Mutating an antibody Fv against a Chloroflexota FHA domain-containing protein

The starting design is an antibody Fv that sits on an FHA domain-containing protein from Chloroflexota, using heavy CDR-H2, heavy CDR-H3 and light CDR-L3. Every structure here, and every gain, loss or tie, is a computational estimate rather than a measurement.

Target sequence: MKSKGKLAIHINNFGGATFVVTAPDVEGRIIGRSGNQDGFMPDIDLNDYGAREAGVSRRHAVLVNYGGDVHIIDLDSVNGTFINGERLMPNQPYRFDQGDQISIGNLVLQIEPLAEK

Starting design: VH: QVQLVQSGSELKKPGASVKVSCKASGYTFKDYVMNWVRQAPGQGLEWMGWIIIRWGAPTYAQGFTGRFVFSLDTSVSTAYLQISSLKAEDTAVYYCARQPLSLKDLGWHISPAKVWGQGTTVTVSS VL: DIQMTQSPSTLSASVGDRVTITCRASQSVSSNLAWYQQKPGKAPKLLIYKASTLESGVPSRFSGSGSGTEFTLTISSLQPDDFATYYCQQLKYSRRTFGQGTKLEIK

Here is the predicted structure of the unmutated complex.
């Protein structure tokens, strides 16, 4: 999946809630949860979707641009990051495609390119 | 020239806390992963973990998941190791060591740390 | 975690000797293995990475070989500057582990 334009992120567990983010470039897009006094805010904040109960770490995973394609890196999360049920090794980049199920702890996401308007 | 300069030696009592600093030279602080390595007197090197500076994301080795905290102050290009509830067995030299992070090269996560700090001796005694 | 076992723990040798230090991993780390040299009171210095690649500025008398679970560091003709402690480190897995070290002493 190309890392360009915008991405739609669907949370399958909660009625199809959707995030729209700019595809990752140099900085990456952190997936996690807020809700602590330290002021940390991930780019994809799952806090409002039962993230703590679902075992989502504050800095759980990051979407990155590697070689022009979107990859995901588990940031050594407590409950792990999964692609189609397979647990990722921490701190290693994994390529994925539209239609893959991305589990962040117990929350299941699907990520797709947002069509240009 | 890239350098890592660590804070000076610390003498502490059991139960106290210590915060070791590791200041990096240069503007590119976010383009690195900072490792922490412990060496007790007469013992070998122990990898304690690292922090991915760009994302503030620590990984702690087994045995270092409790009283040990890695943190950053990016405004002064400094990484910190904080140890709480100090025990006599925490007496050691603590090194910071860094490796580049490049998203143009998948190999960063399997690359060695090349640049090392001079070490900080922490002594914990009654 | 991956266990890294070095042998011997201590090695006595003379200048000019050929020395070999081994490192065994508890499971395959492919070629993701580094060797370090450490002198008393100093930080470790990287010698070799990717099992066999010499770091810039390291003398050619140092060489590394192996893959999977068995690795060796060889010094072809020992020099006075080479008396130090040597460590291997596996780099394949996130929790990167050191061997326990090999102390190389003058005979």
């Amino acid at each position: 999946m190309k890392s360009k334009g915008k991405l739609a992120i669907h949370i399958n567990n909660f009625g199809g809630a959707t995030f729209v983010v700019t595809a990752p470039d140099v900085e990456g897009r952190i997936i996690g949860r807020s809700g602590n006094q330290d002021g940390f805010m991930p780019d994809i904040d799952l806090n409002d979707y039962g993230a703590r109960e679902a075992g989502v770490s504050r800095r759980h995973a990051v979407l990155v641009n590697y070689g022009g394609d979107v990859h995901i890196i588990d940031l050594d999360s407590v409950n792990g990051t999964f692609i189609n049920g397979e647990r990722l090794m921490p701190n290693q980049p994994y390529r994925f495609d539209q239609g893959d199920q991305i589990s962040i702890g117990n929350l299941v996401l699907q990520i797709e390119p947002l069509a240009e308007k | 020239q890239v350098q890592l300069v660590q804070s000076g030696s610390e003498l502490k009592k059991p139960g106290a806390s210590v915060k070791v600093s590791c200041k990096a030279s240069g503007y590119t602080f976010k383009d690195y992963v900072m490792n922490w390595v412990r060496q007790a007197p007469g013992q070998g090197l122990e990898w304690m973990g690292w922090i991915i500076i760009r994302w503030g994301a620590p990984t702690y080795a087994q045995g270092f998941t409790g009283r040990f905290v890695f943190s950053l102050d990016t405004s002064v290009s400094t990484a910190y190791l904080q140890i709480s509830s100090l025990k006599a067995e925490d007496t050691a030299v603590y090194y910071c060591a860094r490796q580049p992070l490049s998203l143009k090269d998948l190999g960063w996560h399997i690359s060695p740390a090349k640049v090392w700090g001079q070490g900080t001796t922490v002594t914990v005694s009654s | 975690d991956i266990q890294m076992t070095q042998s011997p723990s201590t090695l006595s040798a003379s200048v000019g000797d050929r020395v070999t230090i081994t490192c065994r991993a508890s499971q395959s780390v492919s070629s993701n293995l580094a060797w370090y040299q450490q002198k008393p009171g100093k930080a470790p210095k990287l010698l070799i990475y990717k099992a066999s690649t010499l770091e810039s500025g390291v003398p050619s008398r140092f060489s590394g070989s192996g893959s999977g679970t068995e690795f060796t560091l060889t010094i072809s003709s020992l020099q006075p500057d080479d008396f130090a402690t040597y460590y291997c480190q596996q780099l394949k897995y996130s929790r990167r582990t050191f061997g326990q070290g090999t102390k190389l002493e003058i005979k």

Numbering runs sequentially along each chain and follows no antibody scheme. In CDR-H2, heavy W55 lies against a hydrophobic patch of target I30, V62, V64, I73 and L75, while heavy R54 forms a salt bridge with target E27. CDR-H3 reaches target V64, Y66, Q92 and P93. On the light chain, Y93 meets target M89 and R95 pairs with target D76. Each candidate is made from, and compared with, the best design so far.

1. The heavy chain takes G to D at position 56 and L to H at position 103, and the candidate ranks far worse. Originally, the backbone of heavy G56 hydrogen bonds to target R59, and heavy L103 rests on target V64. The mutant has no reliable pose. Histidine may suit a valine neighbour less well than leucine does, but either mutation could be responsible.

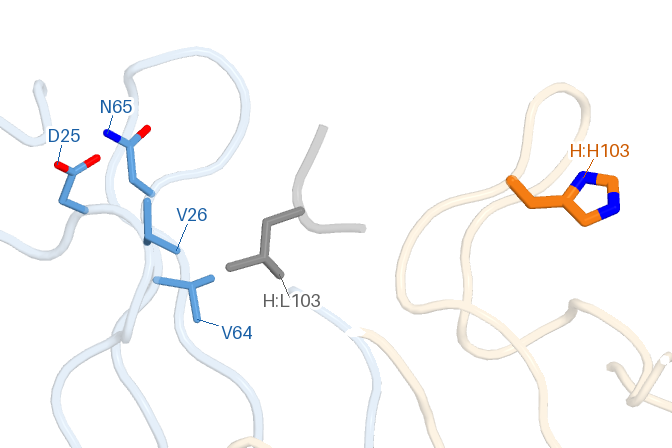
Heavy L to H at position 103, overlaid on the earlier pose near target V26 and V64, with the old side chain gray, the new one orange and target residues blue. In every panel, a dashed line is a polar contact in that particular model; the discussion ignores those that don't recur across predictions.

2. With W to S at heavy position 50 and S to Q at light position 94, the modelled interface deteriorates sharply. Heavy W50 packs against target N91, while light S94 only grazes target P90 and N91. No dependable pose remains. Removing a large indole could leave a gap, though the longer glutamine might also crowd this target loop.

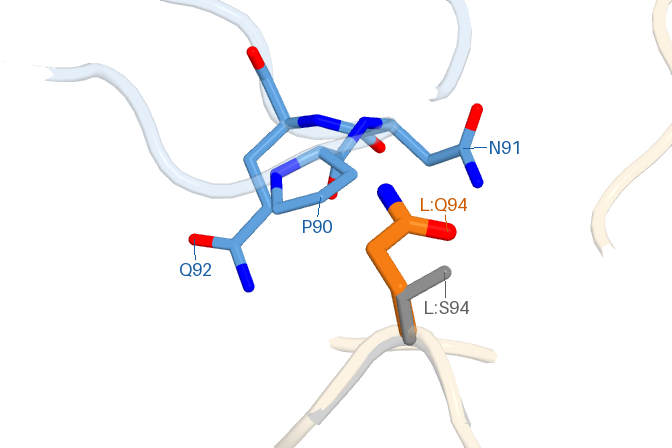
Light S to Q at position 94, overlaid on the earlier pose beside target P90, N91 and Q92.

3. Pairing I to M at heavy position 52 with L to K at heavy position 106 gives a candidate that ranks much worse. Heavy I52 only brushes target L75 and N91. Heavy L106 lies against target Y66 and P93, and its backbone hydrogen bonds to Y66. Lysine would bring charge to those rings, but the mutant cannot be placed confidently, and the two effects cannot be separated.

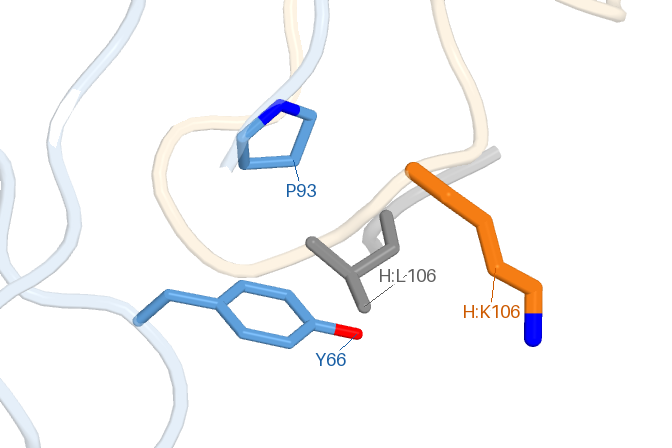
Heavy L to K at position 106, overlaid on the earlier pose with target Y66 and P93.

4. On its own, I to S at heavy position 52 makes the modelled interface deteriorate badly. No trustworthy pose emerges, which the isoleucine's faint contact with target L75 and N91 does not explain. Its branched, nonpolar side chain may instead support the shape of CDR-H2.

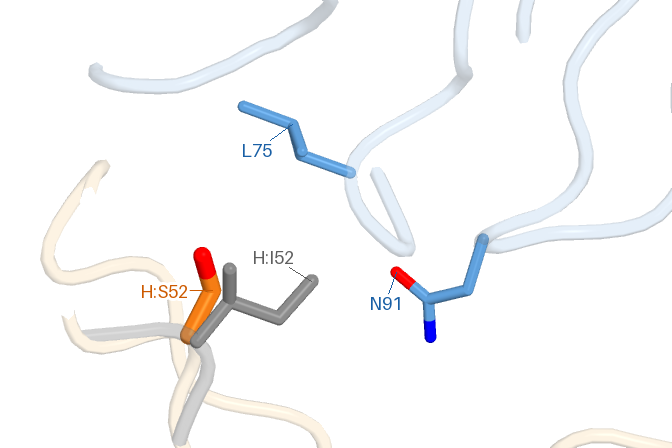
Heavy I to S at position 52, overlaid on the earlier pose near target L75 and N91.

5. I to M at heavy position 52 returns, now with K to S at light position 92, and the result ranks far worse. In the starting design, light K92 hydrogen bonds to target Q92 through its backbone, which serine could in principle do too. The mutant's placement is uncertain. Methionine has now appeared in two large losses, suggesting that hydrophobicity alone is not enough at heavy 52, although it is never tested alone.

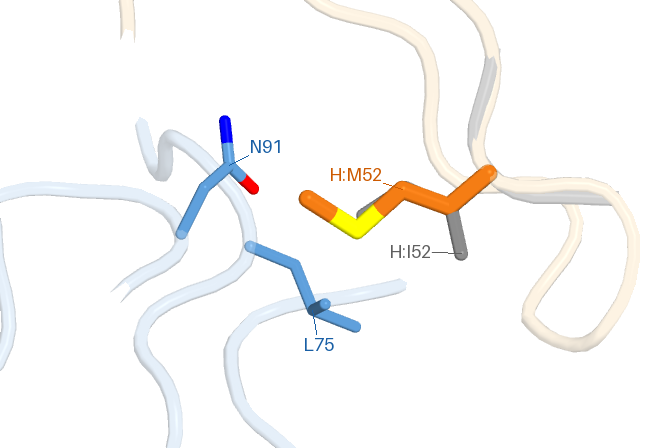
Heavy I to M at position 52, overlaid on the earlier pose next to target L75 and N91.

6. After G to E at heavy position 56, the modelled interface improves. The glycine's backbone hydrogen bond to target R59 gives way to a salt bridge with the same arginine, which plausibly explains the gain. An acidic residue is therefore acceptable here, so the loss in candidate 1 may reflect aspartate's shorter reach or the accompanying histidine. This becomes the best design so far.

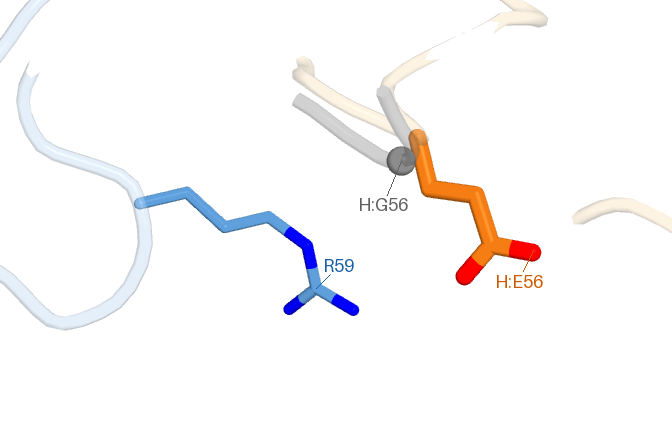
Heavy G to E at position 56, shown with target R59.

7. The heavy chain receives V to P at position 33 and L to I at position 106, and this candidate ranks far better. Neither residue at heavy 33 touches the target consistently. Heavy I106 stays against target Y66, without the leucine's backbone hydrogen bond. Elsewhere, heavy I52 now packs against target N91, heavy K104 reaches target V26, and heavy W108 moves from target N91 to I73. Light K92 loses its bond to target Q92. These scattered changes suggest the loops resettle, perhaps around the rigid proline, but neither mutation can claim the gain alone. Both are carried forward.

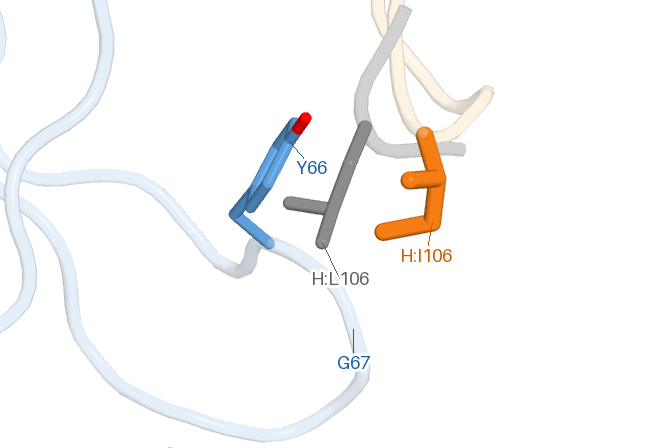
Heavy L to I at position 106, beside target Y66 and G67.

8. With E to H at heavy position 56 and I to L at heavy position 106, the modelled interface improves. Heavy H56 packs against target R59 in place of the salt bridge, so charge pairing is not required there. The restored leucine covers target P93 as well as Y66. Hydrogen bonds to target Y66 now come from heavy W108 and the heavy L103 backbone instead of the heavy G107 backbone, and W108 regains target N91. Leucine's longer reach may help seat CDR-H3, though histidine could contribute too. Both mutations join heavy P33 in the best design so far.

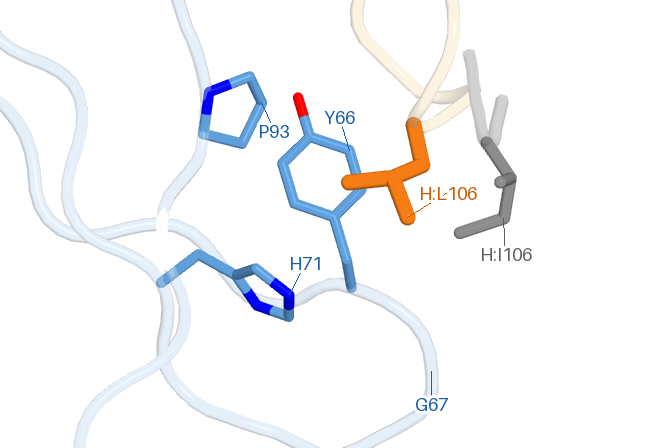
Heavy I to L at position 106, with target Y66, G67, H71 and P93.

9. Combining A to S at heavy position 57 with H to Y at heavy position 109 produces a candidate that ranks much worse. Locally, little looks amiss: heavy S57 stays against target L75 and adds a hydrogen bond to its backbone, while heavy Y109 still meets target Q92 and P93. However, the pose shifts. Heavy L103 and W108 lose their hydrogen bonds to target Y66, and heavy L106 leaves target P93. The bulkier tyrosine or the added serine hydroxyl may be displacing the Fv.

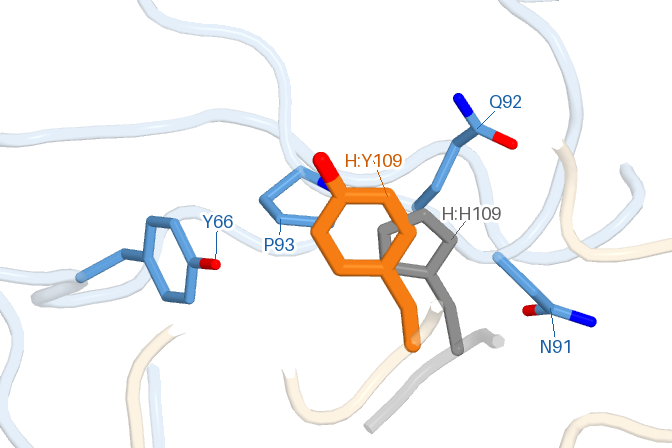
Heavy H to Y at position 109, among target Y66, N91, Q92 and P93.

10. R to K at heavy position 54, together with S to G at light position 94, makes the modelled interface deteriorate steeply. Lysine keeps the hydrogen bond to the target V26 backbone and still lies against target E27, but the salt bridge disappears despite the conserved charge. Light S94, by now packed against target P90 and N91 and hydrogen bonded to N91, becomes a glycine that merely skims P90. CDR-H3 also gives up the same contacts as in candidate 9, while the heavy G107 bond to target Y66 returns. Either mutation could account for the drop.

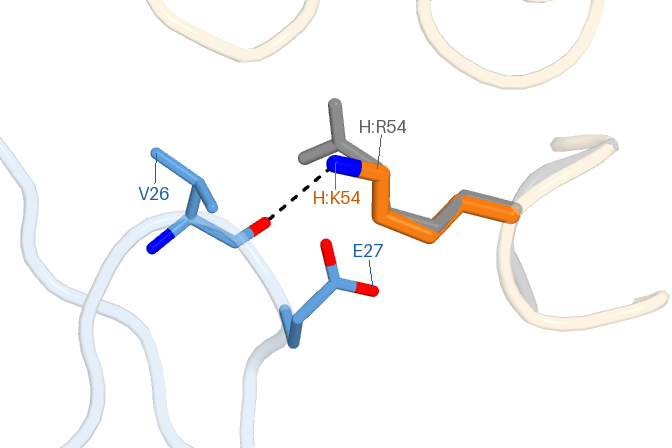
Heavy R to K at position 54, next to target V26 and E27.

11. A lone L to F at heavy position 103 ranks worse. The backbone hydrogen bond to target Y66 survives, but the ring adds no contact, and heavy W108 comes away from target I73. The extra bulk may disturb how CDR-H3 holds that tryptophan.

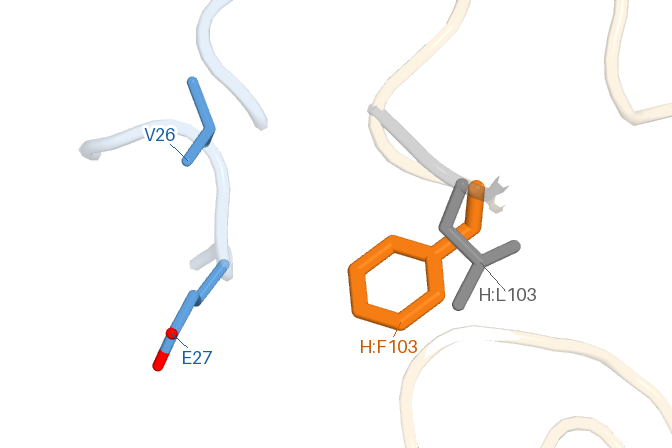
Heavy L to F at position 103, near target V26 and E27.

12. The modelled interface deteriorates greatly with I to T at heavy position 52 and T to D at heavy position 59. In the best design so far, heavy I52 lies against target N91, and heavy T59 hydrogen bonds to target D76 and N91. The mutant yields no reliable pose. Aspartate would put a negative charge beside target D76, while threonine makes heavy 52 smaller and more polar, as serine does. Both are plausible costs.

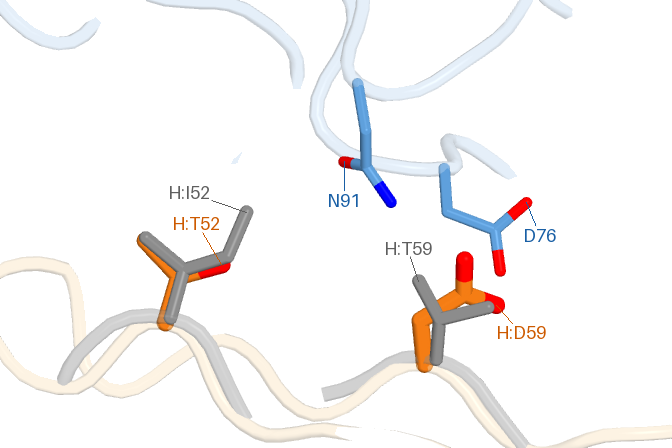
Heavy T to D at position 59 and I to T at position 52, overlaid on the earlier pose with target D76 and N91.

13. Next come L to R at heavy position 106 and Y to F at light position 93, and the candidate ranks far worse. Light F93 keeps the contact with target M89. Heavy R106 touches target Y66 but misses P93, heavy W108 leaves target N91, and heavy G107 again replaces L103 and W108 in bonding to Y66. The contacts point toward the long, charged arginine, though the missing tyrosine hydroxyl could also matter.

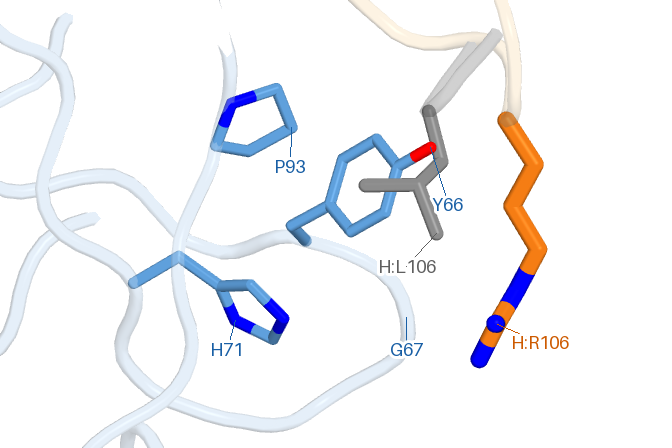
Heavy L to R at position 106, with target Y66, G67, H71 and P93.

14. When the heavy chain carries L to E at position 103 and L to R at position 106, the modelled interface deteriorates severely. The two leucines supply a backbone hydrogen bond to target Y66 and packing against target Y66 and P93, respectively. With both replaced, there is no dependable pose. Two added charges probably suit this largely nonpolar surface poorly.

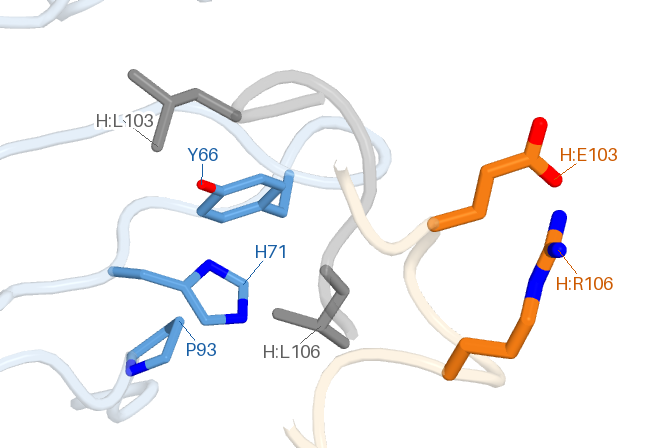
Heavy L to R at position 106 and L to E at position 103, overlaid on the earlier pose near target Y66, H71 and P93.

15. R to I at heavy position 54 plus L to G at heavy position 106 ranks far worse. Isoleucine cannot reproduce the arginine's salt bridge with target E27, and glycine has no side chain to lay across target Y66 and P93. The mutant cannot be placed with confidence, and their separate costs are unknown.

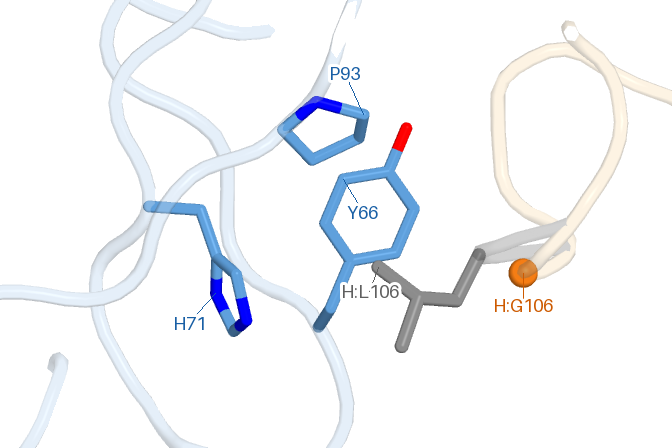
Heavy L to G at position 106, overlaid on the earlier pose beside target Y66, H71 and P93.

16. With K to L at heavy position 104 and L to V at heavy position 106, the candidate ranks worse. Heavy L104 meets target V26 just as the lysine does. The shorter heavy V106 reaches target Y66 but not P93. Heavy W108 now packs against Y66, losing its hydrogen bond there and its contact with target N91, and the backbone bond to Y66 passes from heavy L103 to G107. This resembles the arrangement with isoleucine at heavy 106, hinting that beta-branched residues fit less well than leucine.

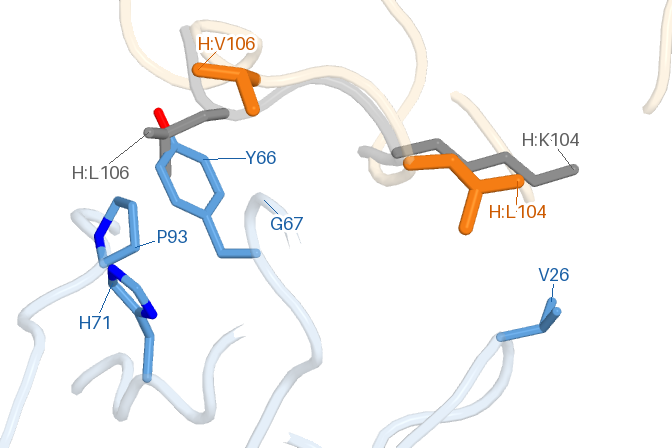
Heavy L to V at position 106 and K to L at position 104, with target V26, Y66 and P93.

17. D to E at heavy position 105 leaves the modelled interface essentially unchanged. Both acidic residues make only glancing contact with target Y66, so the extra methylene apparently has little to act on. The mutation is not kept.

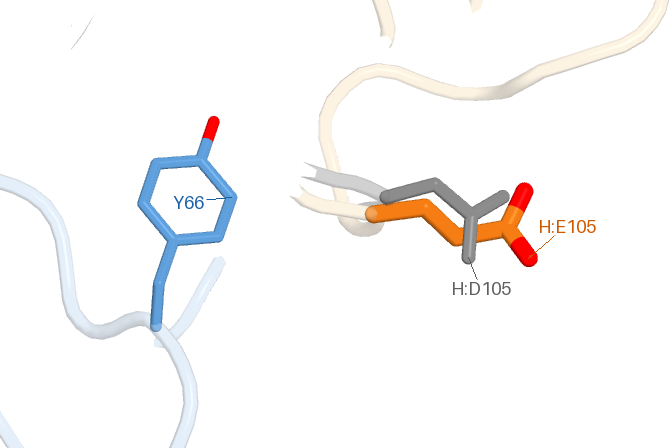
Heavy D to E at position 105, near target Y66.

The best design overall is candidate 8, which ranks far better than the start and has a confidently predicted interface. Its net mutations are V to P at heavy position 33 and G to H at heavy position 56.

Final design: VH: QVQLVQSGSELKKPGASVKVSCKASGYTFKDYPMNWVRQAPGQGLEWMGWIIIRWHAPTYAQGFTGRFVFSLDTSVSTAYLQISSLKAEDTAVYYCARQPLSLKDLGWHISPAKVWGQGTTVTVSS VL: DIQMTQSPSTLSASVGDRVTITCRASQSVSSNLAWYQQKPGKAPKLLIYKASTLESGVPSRFSGSGSGTEFTLTISSLQPDDFATYYCQQLKYSRRTFGQGTKLEIK

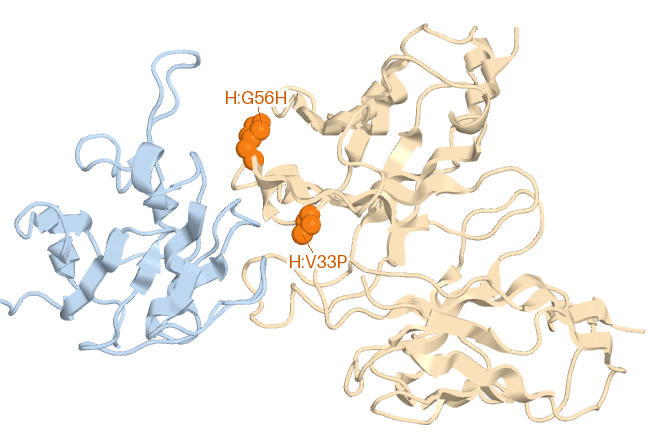
The whole final complex, with the target pale blue, the binder pale orange and side chains that differ from the start as orange spheres.

For this target, the predictions favor a nonpolar core ringed by specific polar contacts. Heavy W55 covers the patch around target V62, V64 and I73, although it is never varied. Arginine at heavy 54 pairs with target E27, and glutamate or histidine at heavy 56 engages target R59. Heavy T59 and light R95 meet target D76, while heavy W50, heavy I52 and light S94 gather around target N91. In CDR-H3, the preferred arrangement has leucine at heavy 106 spanning target Y66 and P93, leucine at heavy 103 bonding to Y66 through its backbone, and heavy W108 contacting target Y66, I73 and N91. Proline at heavy 33 is worth keeping, though any benefit is probably indirect.

The predictions argue against replacing heavy I52 or R54, enlarging heavy L103, putting charge at heavy 103 or 106, and placing an acid opposite target D76. Most of these warnings come from paired mutations, so the firmest are those tested alone: serine at heavy 52 and phenylalanine at heavy 103.